Design review of a nanobody against a carrier domain-containing protein

A serine at the start of a helix was the most distinctive residue of the site on this target, a carrier domain-containing protein from Pseudomonadota. Beside it lay a hydrophobic patch, bordered by a loop rich in aspartate.

Target sequence: MPLQNQLIEMLAQILQLNASSVIIMDGGTPLLGAIPEFDSMAVVTIITALEERFGFVVDDDEIDASVFETVGSLTVFVEAKLQEG

Starting nanobody: QVQLVESGGGSVQAGGSLRLSCAASGSTSSIRSMAWFRQAPGKGREGVAVIGSGTYYADAVKGRFTISQDNAKNTLYLQMNSLKPEDTAMYYCAAVRMNLPPDLALNRFLANYWGQGTQVTVSS

Here is the predicted structure of the unmutated complex.
């Protein structure tokens, strides 16, 4: 399964999005500021889920609000983390 | 593009006061809010206070800490009164380029710029 689709599935579960919202999501789908469920707890939960699922660690200085602009920007961040090693 | 430099840390006995400063330089017109975070040994950075369209405080510091800023000098302050040993931490200045609600503005993963930190030590 492509990484972006895996992340959409994870976001849907964490944010409890309905099926109609999920089916239209793609790399351009805005996240931070666009989805009401995307609050401070969701940010922490998503990062924890990424660390657990993909086996990397996210330090505070590696990440900022720009990572959470869209599904695409999140995908690029996770791709970069996976290529580190 | 934004540089943040903290000062004013030090050692104080419980019940004492300290005032932290954070000087911002560079492309400061892009900043929408500024915040103080703190990090105790072995813990992650936690939000303390934010100033933007309003002011907000973590529950642990409400009534004891006051955040303020001097826009003419691009300087952020944190007045810390009634200090407790639990307040011992490295204190960081942070800046956010987005207009975010307070809970998001105090989320450590969303800050765009960080200072190097200033140590505050409160002894019993």

Residues are numbered sequentially along each chain, not by an antibody scheme. The starting binder met the target through its CDR3 loop, with D103, L104 and N107 around that serine, S40. Binder F109 and L110 covered the patch around target V43, and binder R108 reached the acidic loop. All structures and outcomes described here came from computation, and none was measured in an experiment.

1. D103W made predicted affinity much lower than that of the starting design, the first parent sequence. Binder D103 had rested against target S40, hydrogen bonding through the backbones of both residues. With tryptophan, the complex could not be placed reliably. A bulky indole probably could not reproduce the close polar fit of aspartate at the start of a helix.

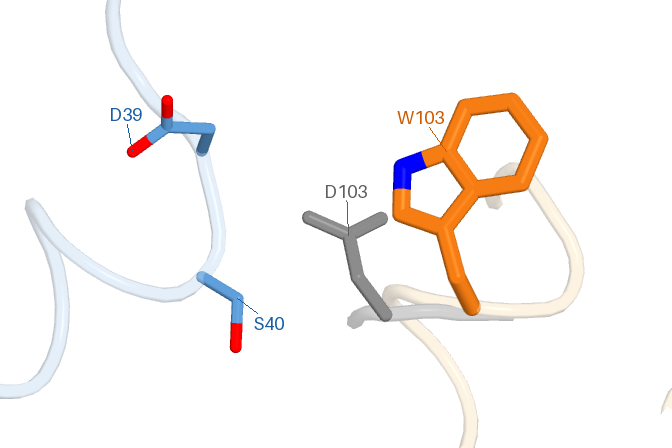
D103W is shown beside target D39 and S40, with the old side chain in gray, the new one in orange and target residues in blue. Dashes in these pictures mark polar contacts in a single prediction; the description keeps to bonds found in a majority of the models.

2. With L110P, predicted affinity fell far below the parent's. Binder L110 had contacted target L32, V43, A65 and F68, and its backbone had hydrogen bonded to that of A65. The variant gave no dependable binding geometry. Proline lacks an amide hydrogen and constrains the chain, so it likely disturbed both the backbone pairing and the packing.

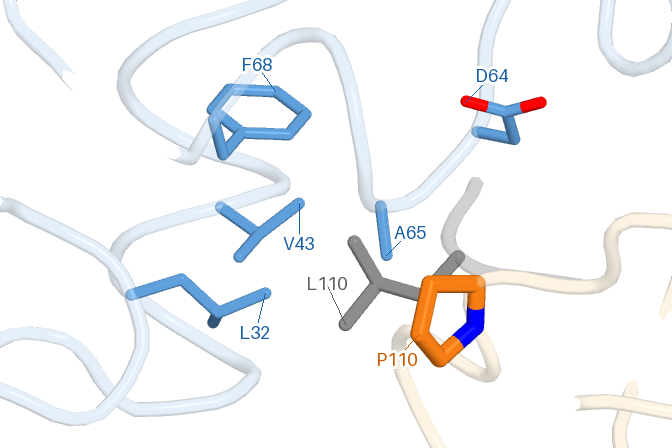
L110P is overlaid on the earlier design's pose, with target L32, V43, D64, A65 and F68.

3. The replacement N107M lowered predicted affinity sharply. Binder N107 had hydrogen bonded to target S40, including its backbone, while leaning on V43. The methionine variant's position on the target was uncertain. Methionine could offer hydrophobic contact but has no side-chain amide, which suggests that the polar bonds mattered here.

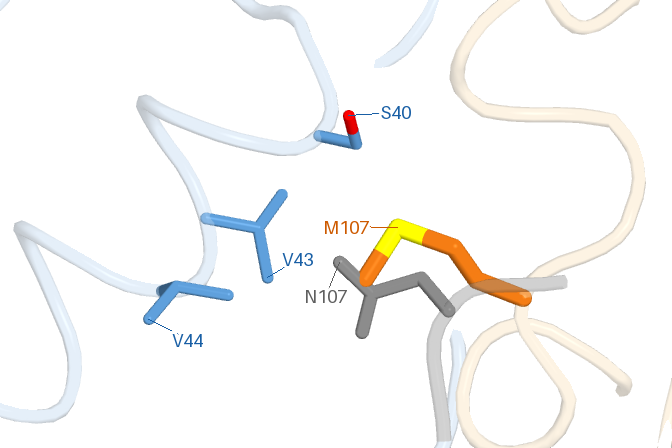
N107M appears with target S40, V43 and V44.

4. Predicted affinity was much lower with N112Y. Binder N112, late in CDR3, had only grazed target D64 and A65, yet tyrosine left no trustworthy model of the complex. Such faint contacts do not explain the loss, though the ring may have been too large for the space.

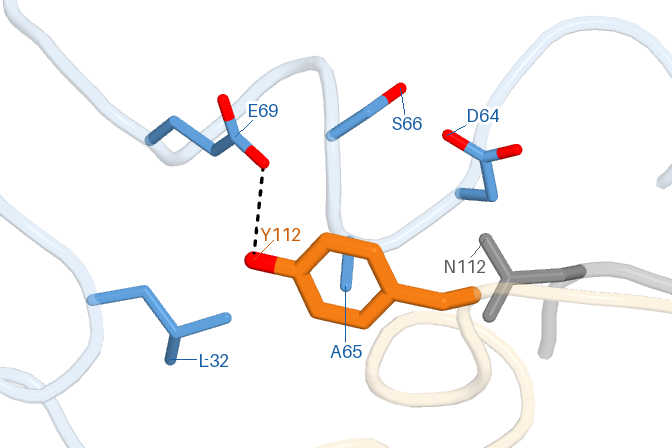
N112Y is drawn with target L32, D64, A65, S66 and E69.

5. N112S gave higher predicted affinity and became the parent sequence. Where asparagine had hardly reached the target, serine sat against target D64 and hydrogen bonded to it. Elsewhere, binder M98 lost its contact with target L32. The shorter side chain plausibly let a hydroxyl approach the aspartate without crowding it.

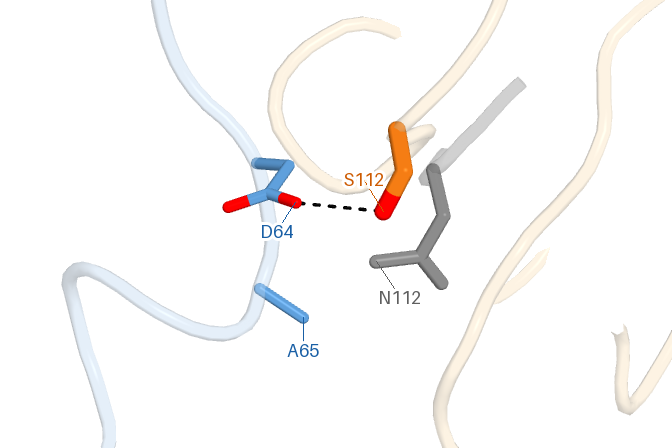
N112S is shown next to target D64 and A65.

6. L110M raised predicted affinity and was carried forward along with S112. In the parent sequence, binder L110 had contacted target V43, A65 and F68 but no longer L32. Methionine kept those contacts and the backbone hydrogen bond to A65, and it also reached L32. Its longer, flexible side chain may have fitted this hydrophobic surface more closely.

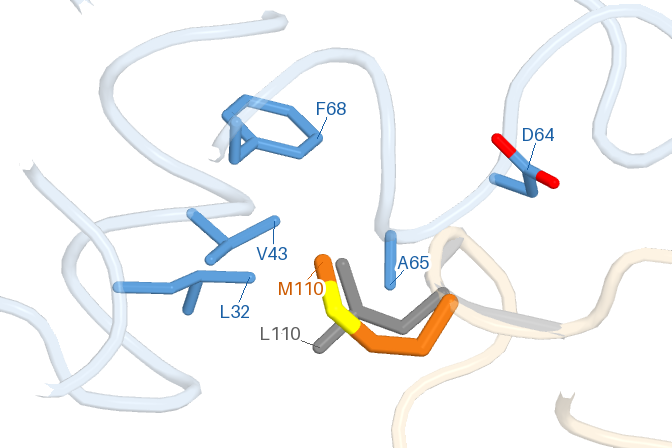
L110M is seen among target L32, V43, D64, A65 and F68.

7. For M98L, predicted affinity was lower than the parent's, so methionine stayed. Binder M98, early in CDR3, by then lay against target A65 and E69, whereas leucine touched only A65. The shorter, branched side chain apparently could not span the same surface.

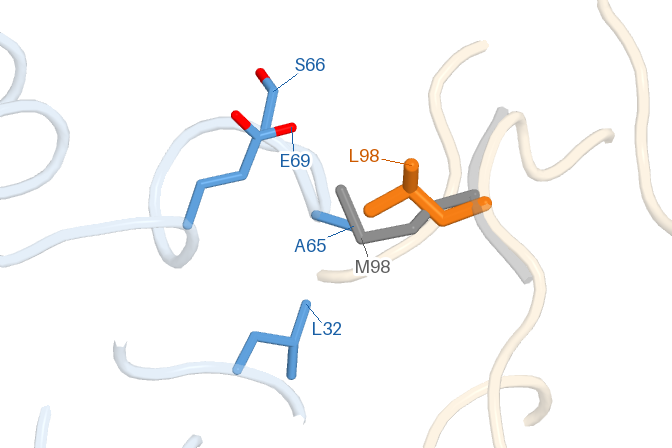
M98L appears with target L32, A65, S66 and E69.

8. F109M brought a large drop in predicted affinity. The ring of binder F109 had nestled among target V43, V44, I47 and I63, and no reliable arrangement emerged with methionine. Hydrophobic character alone seemed insufficient, perhaps because these aliphatic residues were better covered by a broad, rigid ring.

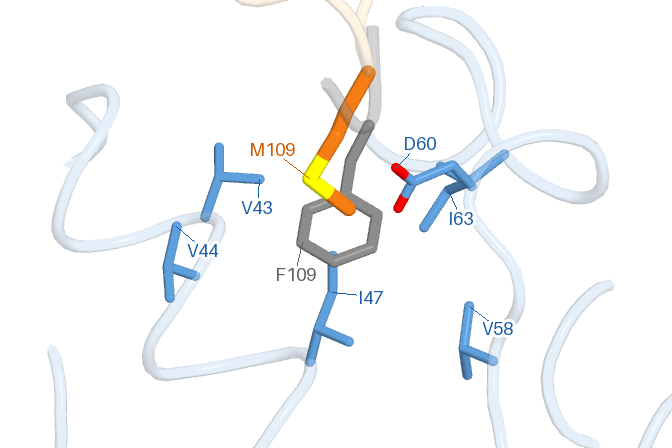
F109M is drawn among target V43, V44, I47, V58, D60 and I63.

9. Predicted affinity came out far lower after R108V. Binder R108 had lain against target D60 and formed a salt bridge with it. How the valine variant would sit was unresolved. Valine is short and uncharged, so losing the charge pair at the acidic loop was a likely cause.

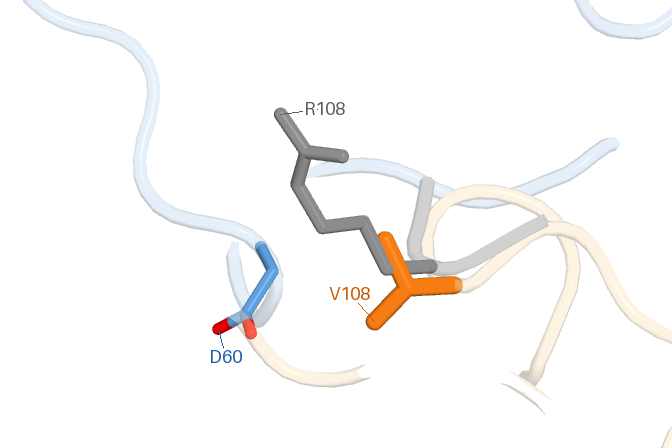
R108V is shown with target D60.

10. With F109Y, predicted affinity was higher, and tyrosine joined M110 and S112 in the parent sequence. The binder's ring still met target V43, I47 and I63, but exchanged contact with V44 for contact with V58. No hydrogen bond appeared for the new hydroxyl, so the gain may have come from longer reach or a better seating of the ring.

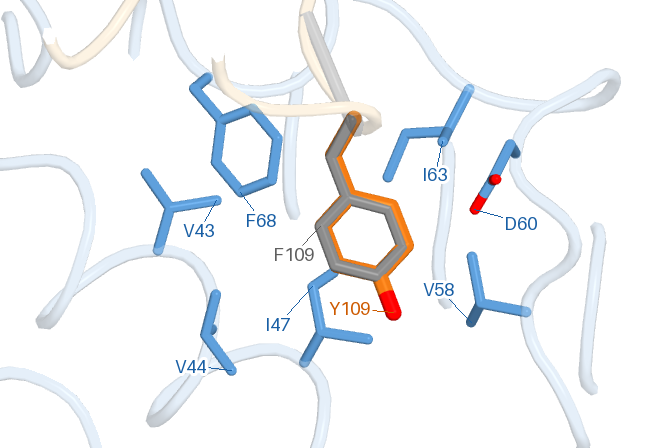
F109Y is seen among target V43, V44, I47, V58, D60, I63 and F68.

11. L104H left predicted affinity much lower. Binder L104 had touched target L32, D39 and S40. Histidine kept L32 and D39 but traded S40 for F38, hydrogen bonding to its backbone. Binder P101 took over from L100 against target L32, and binder Y109 gained contact with target V44. Meanwhile, binder D103 lost its hydrogen bonds to target S40, which probably outweighed the new contacts.

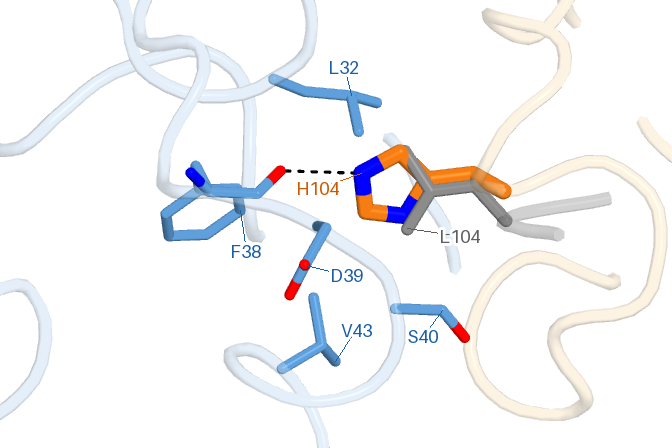
L104H appears with target L32, F38, D39, S40 and V43.

12. Y109N reduced predicted affinity greatly. Binder Y109 had covered target V43, I47, V58 and I63, and with asparagine the binder had no well-defined placement. A small polar amide presumably suited this greasy patch poorly. Together with steps 8 and 10, this pointed to a preference for an aromatic ring.

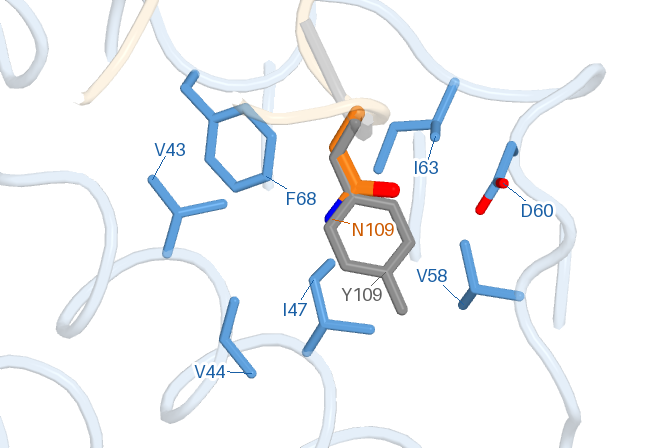
Y109N is overlaid on the earlier design's pose, with target V43, V44, I47, V58, D60, I63 and F68.

13. Much lower predicted affinity followed S112V. Binder S112 had hydrogen bonded to target D64, and the valine variant could not be modelled on the target with confidence. Valine removes the hydroxyl and adds a branch. Since serine also outperformed asparagine, which in turn outperformed tyrosine, the position appeared to favor a side chain both small and polar.

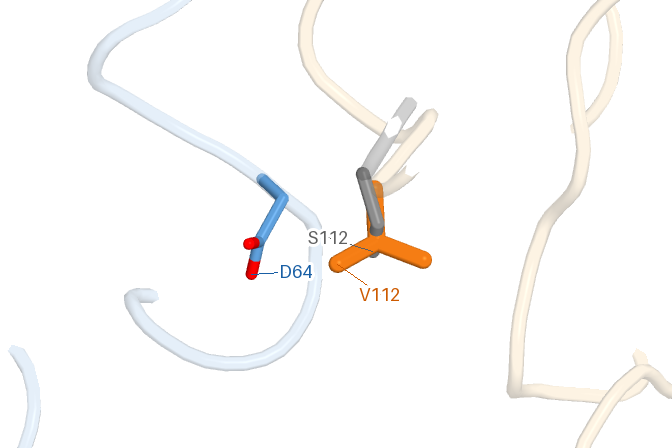
S112V is drawn beside target D64.

14. A111R put predicted affinity far below that of the parent sequence. Binder A111 had only brushed target D60, I63 and D64. Despite the nearby acidic residues, arginine yielded no convincing complex. The contacts leave the cause open, although a long side chain may have crowded the interface or altered the shape of CDR3.

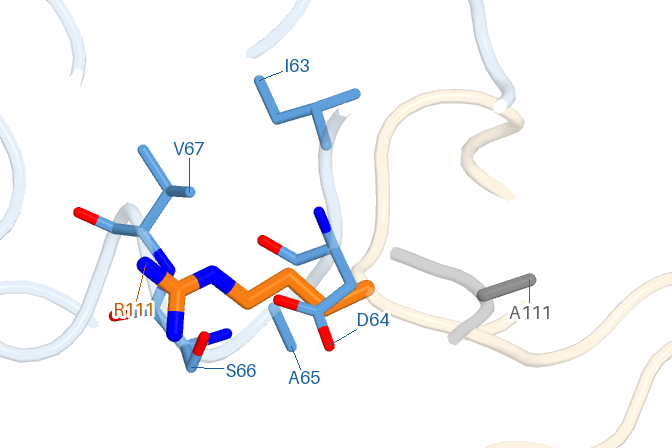
A111R is overlaid on the earlier design's pose, with target I63, D64, A65, S66 and V67.

15. Predicted affinity dropped steeply with L104T. Leucine had fitted against target L32, D39 and S40, while threonine only skimmed L32 and S40. Binder Y109 gained contact with target V44, but binder D103 lost both its packing and its hydrogen bonds with target S40. As in step 11, the result suggested that leucine helped hold its neighbor against the serine.

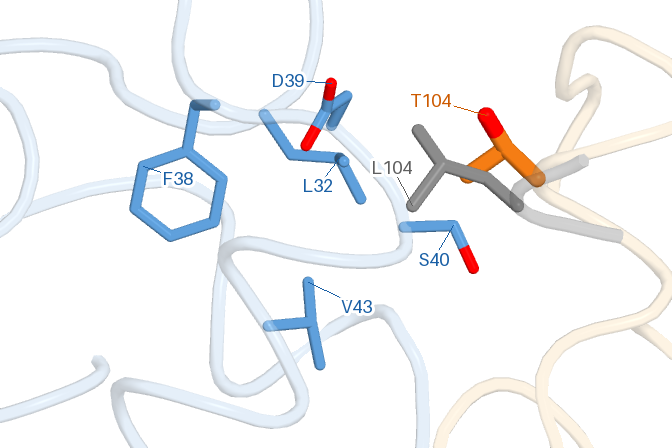
L104T is shown with target L32, F38, D39, S40 and V43.

16. D103E gave lower predicted affinity, and aspartate was retained. Glutamate kept a hydrogen bond to the backbone of target S40, but lost the packing and the bond from its own backbone. Binder Y109 again picked up target V44. With the charge unchanged, the extra methylene probably loosened the fit, though at less cost than tryptophan had incurred.

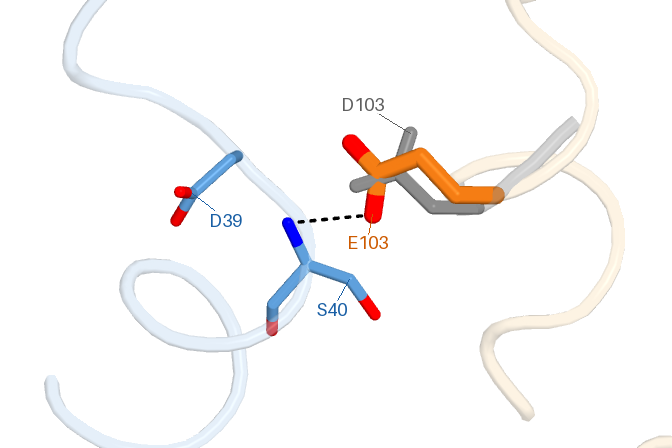
D103E appears beside target D39 and S40.

The best design was the one from step 10, carrying N112S, L110M and F109Y. Its predicted affinity was much higher than that of the starting nanobody, and its interface was modelled with confidence.

Final sequence: QVQLVESGGGSVQAGGSLRLSCAASGSTSSIRSMAWFRQAPGKGREGVAVIGSGTYYADAVKGRFTISQDNAKNTLYLQMNSLKPEDTAMYYCAAVRMNLPPDLALNRYMASYWGQGTQVTVSS

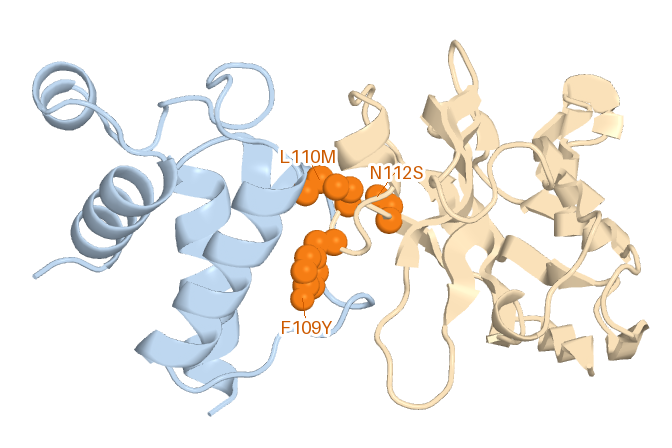
The whole final complex is shown with the target in pale blue, the binder in pale orange and the side chains that differ from the start as orange spheres.

Around target S40, the predictions favored a close polar fit, with aspartate at binder position 103, asparagine at 107 and leucine at 104 in apparent support. On the hydrophobic patch they favored an aromatic ring at binder position 109, preferably tyrosine, and methionine at 110 with its backbone bonded to target A65. The contact between M110 and target L32 was absent from the final model, so it was an uncertain basis for that preference. Methionine was also preferred to leucine at binder position 98.

Along the acidic loop, the predictions favored binder R108 against target D60 and a small polar serine at binder position 112 against target D64. The binder's framework also met this loop in the final model, with R45 forming a salt bridge to target D61 and W114 resting on target D60 and D61, though neither position was varied. The predictions weighed against bulky side chains at binder positions 103, 111 and 112, proline at 110, a nonaromatic residue at 109, and replacements that gave up the salt bridge to target D60 or the hydrogen bonds to target S40.